# A nanobody against NPr, mutation by mutation

The target was the phosphocarrier protein NPr from Klebsiella oxytoca.

Target sequence: MTVKQTVEISNKLGMHARPAMKLFELMQNYDAEVLLRNDEGTVAEANSVIALLMLDSAKGRQIEIEANGPQEVEALAAVIALFNAGFDED

Starting nanobody, numbered sequentially rather than by an antibody scheme: EVQLVESGGGLVQPGGSLTLSCAASGFTSSIAMVAWYRQAPGKKRELVAGIYSGGGTLYADSVKGRFTISRDNAKNSVYLQMNSLRAEDTAVYYCAAFPFDYRTGLIELYWGQGTLVTVSS

Here is the predicted structure of the unmutated complex.
């Protein structure tokens, strides 16, 4: 089963190196593949810091998150929580 | 002390309805999601529905259009409205909480004791 949810970027600086690294590190905890899609159609694997930076998404922009794998429910929940906390910055 | 208390299970005829409740207490971390799982005899426990802290919902294909998950934040409670029940919905239903620890990046799943739903003529 594949799970999807959309979140809004809430941290001031948006998707820059620190949030991208936190997502990469978060993904090491979960047996799932996670994809992020911005509202311009750019897709990034959460396991690729460079791909995440290419999303080039600012505060207020929406990201669709898709998770697939044995821990897809847990992974999606964790990623959503991290986004909603603004990547614990600001 | 962390607690999840399910209620609302019972015996119902095919086509009937039930509402399950899950009351959560004692959590110190933010709960990223609350979900309902079910386990029928001889089967693996499977996800039925979930509700994320932001309000987004998730449903298994087998229950879409028949079940609705909702949340009452004032009561720290999550509900599963089950309509158009079928014999294959017979299972023990478990509430699960997904607290997220920002320091570790981990979710430690907590389970309720379960509530039995039997759908039989």
């Amino acid at each position: 089963m594949t799970v999807k949810q959309t979140v809004e970027i809430s941290n001031k600086l948006g998707m820059h190196a620190r949030p991208a690294m936190k997502l990469f590190e978060l993904m090491q905890n979960y047996d799932a593949e996670v994809l992020l899609r911005n509202d311009e159609g750019t897709v990034a694997e959460a396991n690729s810091v460079i791909a995440l930076l290419m999303l080039d998404s600012a505060k207020g922009r929406q990201i669709e998150i898709e998770a697939n794998g044995p821990q897809e429910v847990e992974a999606l929940a964790a990623v959503i929580a991290l986004f909603n906390a603004g990547f614990d910055e600001d | 002390e962390v607690q999840l208390v399910e209620s609302g299970g019972g015996l119902v005829q095919p086509g009937g309805s039930l509402t399950l409740s899950c009351a959560a207490s004692g959590f110190t971390s933010s709960i990223a999601m609350v979900a309902w799982y079910r386990q029928a005899p001889g089967k693996k426990r499977e996800l039925v529905a979930g509700i994320y802290s932001g309000g987004g919902t998730l449903y298994a294909d087998s229950v879409k259009g028949r079940f609705t998950i909702s949340r009452d934040n004032a009561k720290n409670s999550v509900y599963l409205q089950m309509n158009s029940l079928r014999a294959e919905d017979t299972a023990v239903y478990y509430c699960a909480a997904f607290p997220f620890d920002y320091r570790t990046g981990l979710i430690e799943l907590y389970w309720g004791q379960g509530t039995l739903v039997t759908v039989s003529s």

All structures and effects on binding described here were predicted by computation, and none was measured in a laboratory.

## CDR1 and CDR3 near target V73 and N29

The first step, M33V, shortened a binder CDR1 methionine that lay against target V73. Predicted affinity fell sharply, so the starting design remained the reference, the best design so far and the basis for the next step. The variant could not be placed reliably on NPr; valine, short and branched near the backbone, may have fitted poorly.

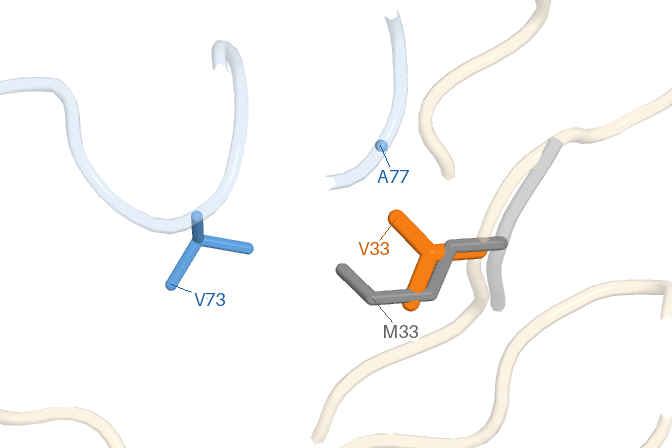
M33V beside target V73 and A77, with the old side chain in gray, the new one in orange and target residues in blue. These views use one predicted model apiece and draw its polar contacts as dashes; the text counts only contacts that most of the models share.

In the binder's CDR3, L106P replaced a leucine resting on target N29. The variant was expected to be a much weaker binder and was dropped. No trustworthy complex emerged. Proline restricts the backbone and lacks an amide hydrogen, so it may have distorted the stretch that hydrogen-bonded to target N29 and Y30.

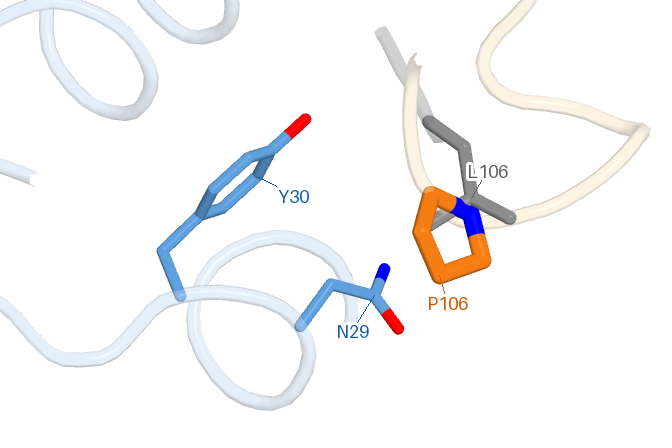
L106P near target N29 and Y30.

T104A changed a nearby binder residue that made a backbone hydrogen bond with target N29. The mutation was predicted to be deleterious and was not kept. Alanine held no steady contact, and binder Y102 shifted from target A81 and A85 to K22, L82 and F87. Threonine had probably helped to shape the loop.

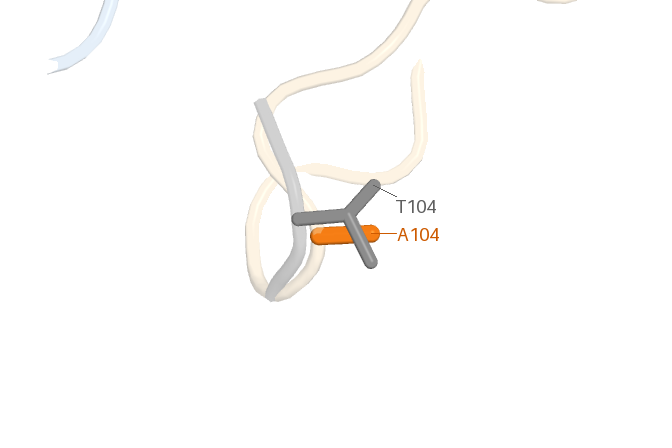
T104A, with no target residue close enough to draw.

## Around target I80 and E74

Y52F removed the hydroxyl from a CDR2 tyrosine nestled among target Q5, L76, A77 and I80. Predicted affinity rose, and this variant became the reference. Phenylalanine kept the same partners, although binder L58 eased away from target V3. This largely nonpolar patch plausibly preferred a ring without a hydroxyl, which is costly to strip of water.

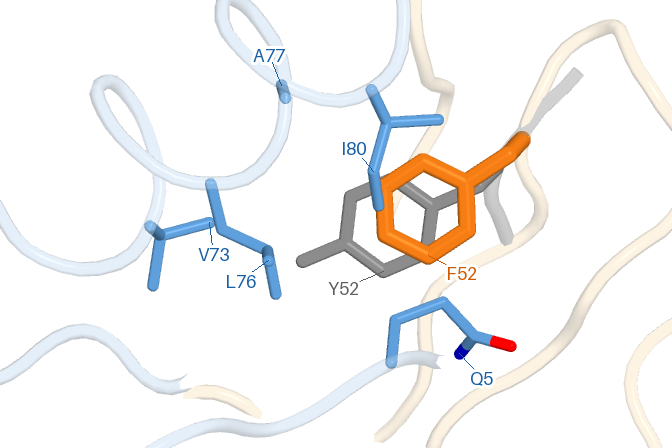
Y52F among target Q5, V73, L76, A77 and I80.

Next, L109R put a positive charge in place of a CDR3 leucine that grazed target E74. The change was predicted to be neutral, and the reference stood. Arginine did form a salt bridge with E74, but the cost of shedding water and ordering a flexible side chain may have cancelled the gain.

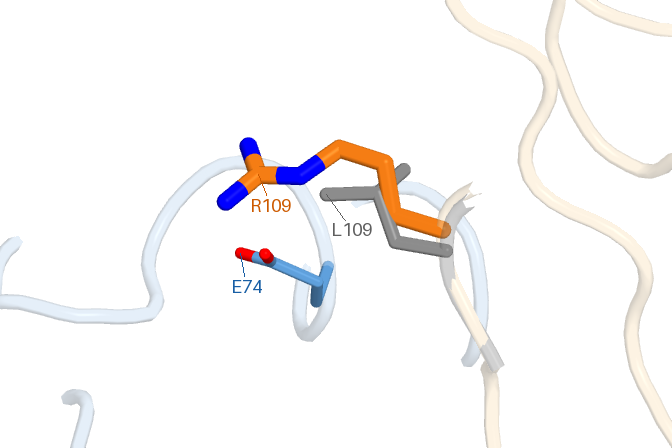
L109R beside target E74.

## CDR3 along the target helices

Two mutations came together in Y102F and L106E. Binder Y102 had covered target A81 and A85 and hydrogen-bonded to the A81 backbone, while binder L106 touched target N29. Predicted affinity hardly moved, and neither was adopted. F102 exchanged the hydrogen bond for contact with target L82, and E106 only skimmed target N29 and Y30. Gains and losses may have balanced.

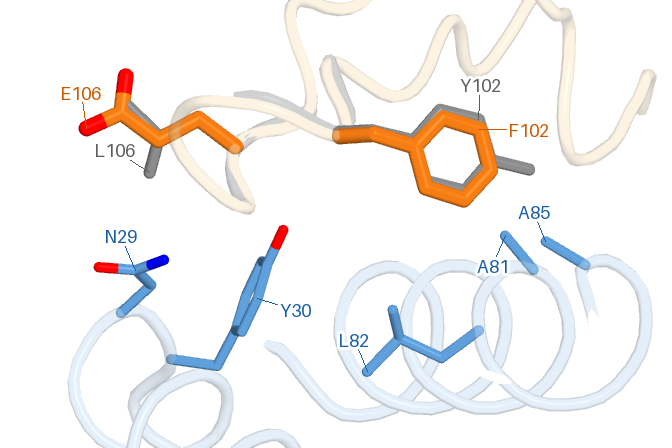
Y102F and L106E with target N29, Y30, A81, L82 and A85.

F100I took away a binder ring spanning target L26, A78 and A81. The result was expected to be a weaker binder and was set aside. Isoleucine missed L26, and binder Y102 and T104 lost their hydrogen bonds to the target. The ring's reach apparently both bridged the helices and steadied the loop.

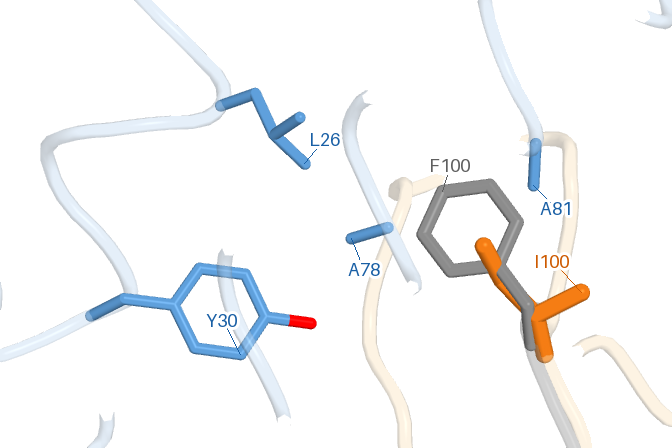
F100I facing target L26, Y30, A78 and A81.

## From the target strand at Q5 to the loop at Y30

L58D and L106F altered a CDR2 leucine that brushed target Q5 and L76 and the CDR3 leucine on target N29. The pair was predicted to be strongly deleterious and was discarded. Without a dependable bound structure, the loss could not be traced to either the new charge or the larger ring.

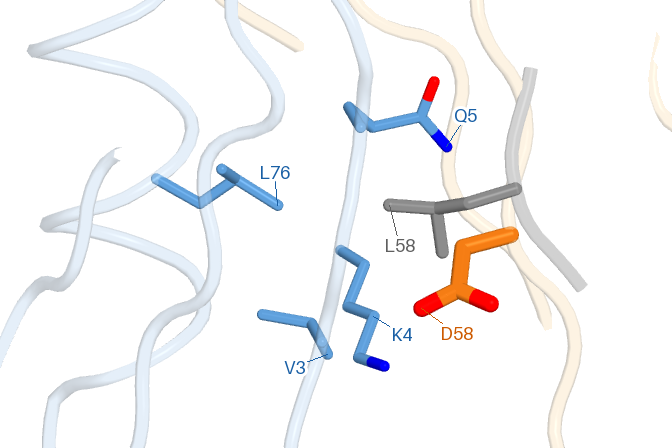
L58D near target V3, K4, Q5 and L76.

The following step combined T57L, F98N and I107S. Binder T57 made a backbone hydrogen bond with target Q5, and F98 in CDR3 covered target V73 and E74. Binder I107 lay across target E74, A77 and A78, with a backbone bond to Y30. Predicted affinity fell, leaving the reference unchanged. L57 kept its bond, but N98 and S107 made only glancing contact. Losing nonpolar bulk in CDR3 was a likely cause, though no mutation was isolated.

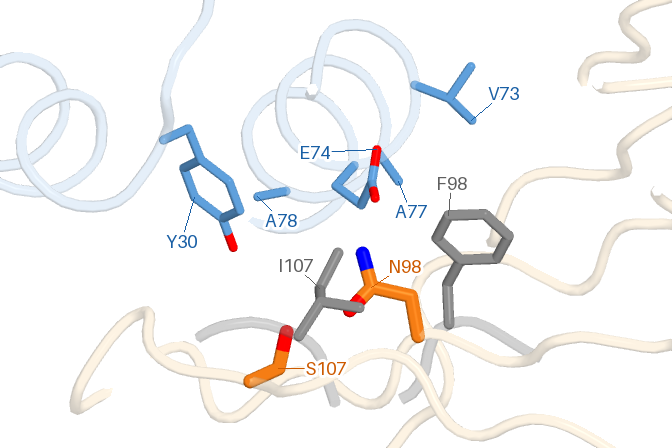
I107S and F98N with target Y30, V73, E74, A77 and A78.

F98I and F100L swapped two binder rings for aliphatic side chains, the first over target V73 and E74, the second over L26, A78 and A81. A far weaker binder was expected, and both rings stayed. No reliable complex was available to explain the loss, but it suggested that nonpolar character alone could not replace the rings' size and flat shape.

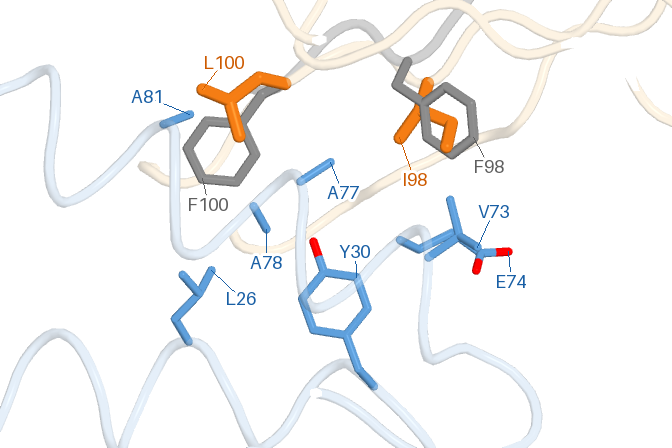
F100L and F98I with target L26, Y30, V73, E74, A77, A78 and A81.

Then came V34T, Y102F and G105L. In the binder, V34 of CDR1 had no steady target contact, Y102 sat on target A81 and A85, and G105 made backbone hydrogen bonds with target N29 and Y30. The set was predicted to be slightly beneficial, and all three entered the reference. L105 kept the backbone bonds and reached target E25 and L26, while binder F100 and F102 both gained target L82. F102 lost the tyrosine's hydrogen bond, and T34 still had no steady partner. Broader packing probably helped, although no single mutation could be credited.

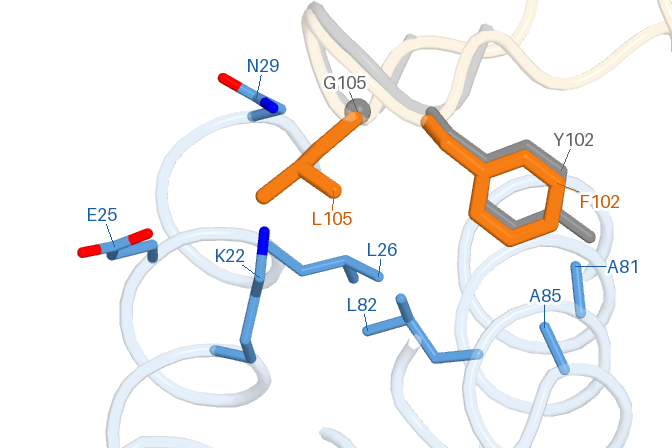
G105L and Y102F with target K22, E25, L26, N29, A81, L82 and A85.

T57N, L58M and I107N followed. Binder T57 had a backbone bond to target Q5, and binder L58 skirted target V3, K4, Q5 and L76. Binder I107 touched target A78 and had its backbone bond to Y30. Predicted affinity fell steeply, and the set was rejected. N57 retained its bond and M58 remained peripheral. N107 hydrogen-bonded to Y30 but left A78, and binder T104 and L105 lost bonds to target N29 and Y30, respectively. A polar residue at 107 may have unsettled the loop.

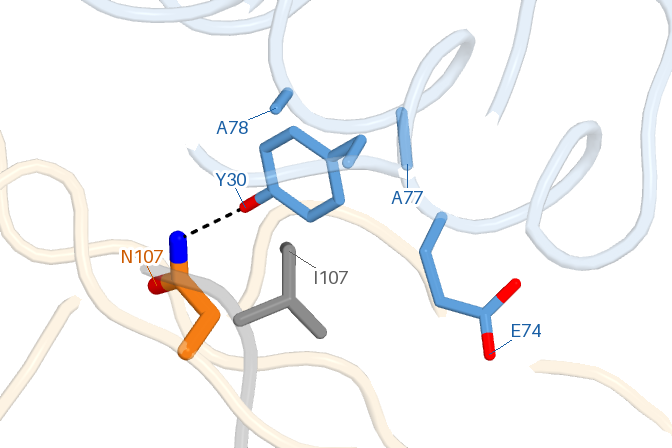
I107N near target Y30, E74, A77 and A78.

## The helix face around target A77

F52K, G56Y and I107W changed the binder ring on target Q5, L76, A77 and I80, a CDR2 glycine just within reach of Q5, and the isoleucine at target Y30 and A78. The combination was predicted to be highly deleterious and went no further. Its placement on NPr was uncertain, so charge on a nonpolar patch and crowding by the new rings remained only possible explanations.

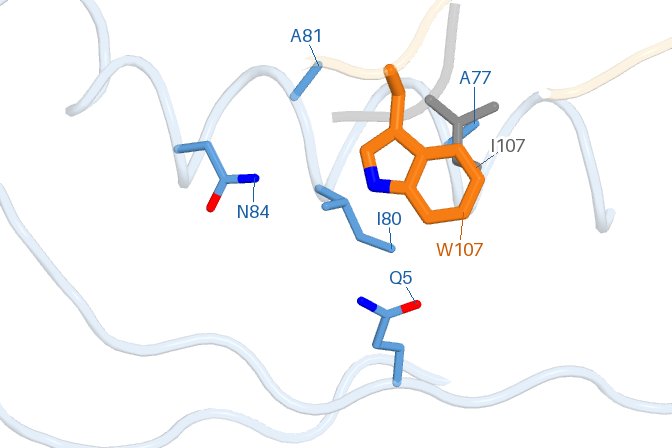
I107W, with the old binder laid onto the new pose, near target Q5, A77, I80, A81 and N84.

A32V and L109V replaced a CDR1 alanine on target A77 and the CDR3 leucine at the fringe of target E74. Predicted affinity rose slightly, and both were carried forward. V32 reached target A81 as well as A77, and V109 settled against E74. Either or both may have made the fit snugger.

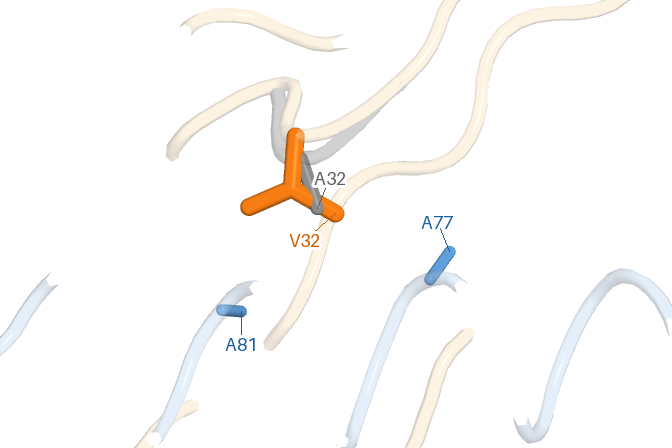
A32V against target A77 and A81.

M33L revisited the binder methionine, which now touched target V73 and A77. Expected to be a slightly stronger binder, the variant became the reference. Leucine kept only A77, so contacts did not explain the gain. It may have suited the site by being less flexible than methionine while branching farther from the backbone than valine.

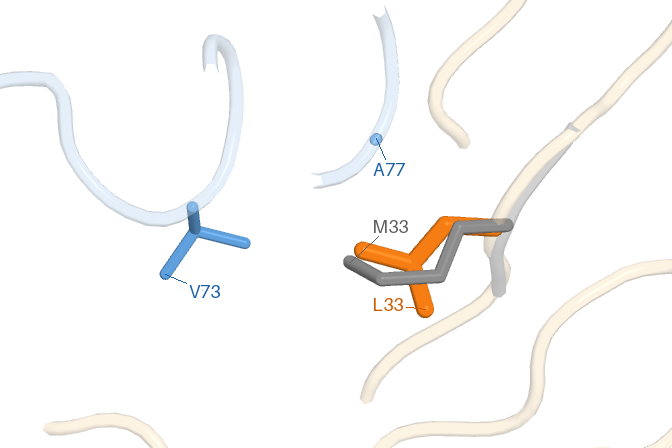
M33L beside target V73 and A77.

L33F, F52Q and V109L changed the binder leucine on target A77, the ring among target Q5, L76, A77 and I80, and the valine on target E74. Together they were predicted to be deleterious and were not retained. F33 added target V73, but L109 loosened from E74. Q52 hydrogen-bonded to Q5 while giving up L76 and A77, and binder T57 lost its own bond to Q5. The new polar contact probably did not repay the lost packing, though the effects were not separated.

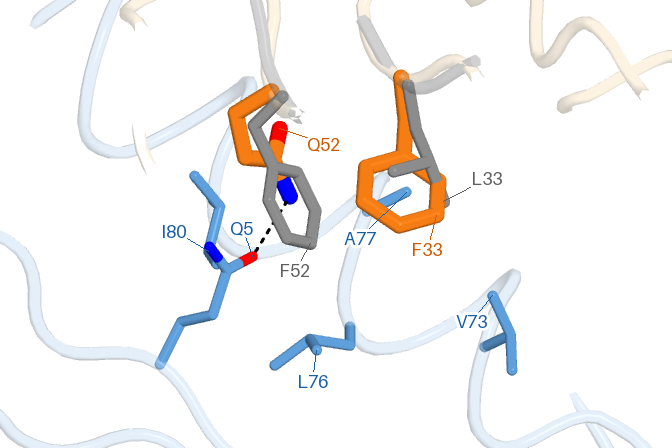
F52Q and L33F with target Q5, V73, L76, A77 and I80.

## The whole interface

The best design was the reference reached with M33L, carrying A32V, M33L, V34T, Y52F, Y102F, G105L and L109V. It was expected to be a much stronger binder than the start, and its interface was modelled with confidence.

Final sequence: EVQLVESGGGLVQPGGSLTLSCAASGFTSSIVLTAWYRQAPGKKRELVAGIFSGGGTLYADSVKGRFTISRDNAKNSVYLQMNSLRAEDTAVYYCAAFPFDFRTLLIEVYWGQGTLVTVSS

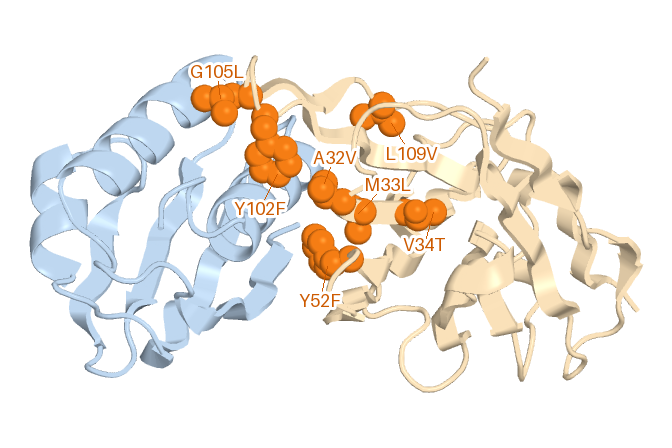
The final complex, with the target in pale blue, the binder in pale orange and side chains that differ from the start as orange spheres.

The predictions favored a nonpolar binder surface along the target helix from V73 to A85. Aromatic rings carried much of it: binder F52 on target L76, A77 and I80, binder F98 on V73 and E74, binder F100 between L26 and the helix, and binder F102 on A81, L82 and A85. Around them, the preferred design used valine at binder positions 32 and 109, leucine at 33, 105 and 106, and isoleucine at 107. Backbone hydrogen bonds secured the edges, from binder T57 to target Q5 and from CDR3 to target N29 and Y30.

The predictions disfavored valine at binder position 33, isoleucine at 100, alanine at 104 and proline at 106. Combinations that removed the rings at 52 or 98, replaced I107, or paired L58D with L106F also fared poorly. A new salt bridge or hydrogen bond was not enough to raise predicted affinity, which generally rose with close nonpolar packing on an undisturbed CDR3 backbone.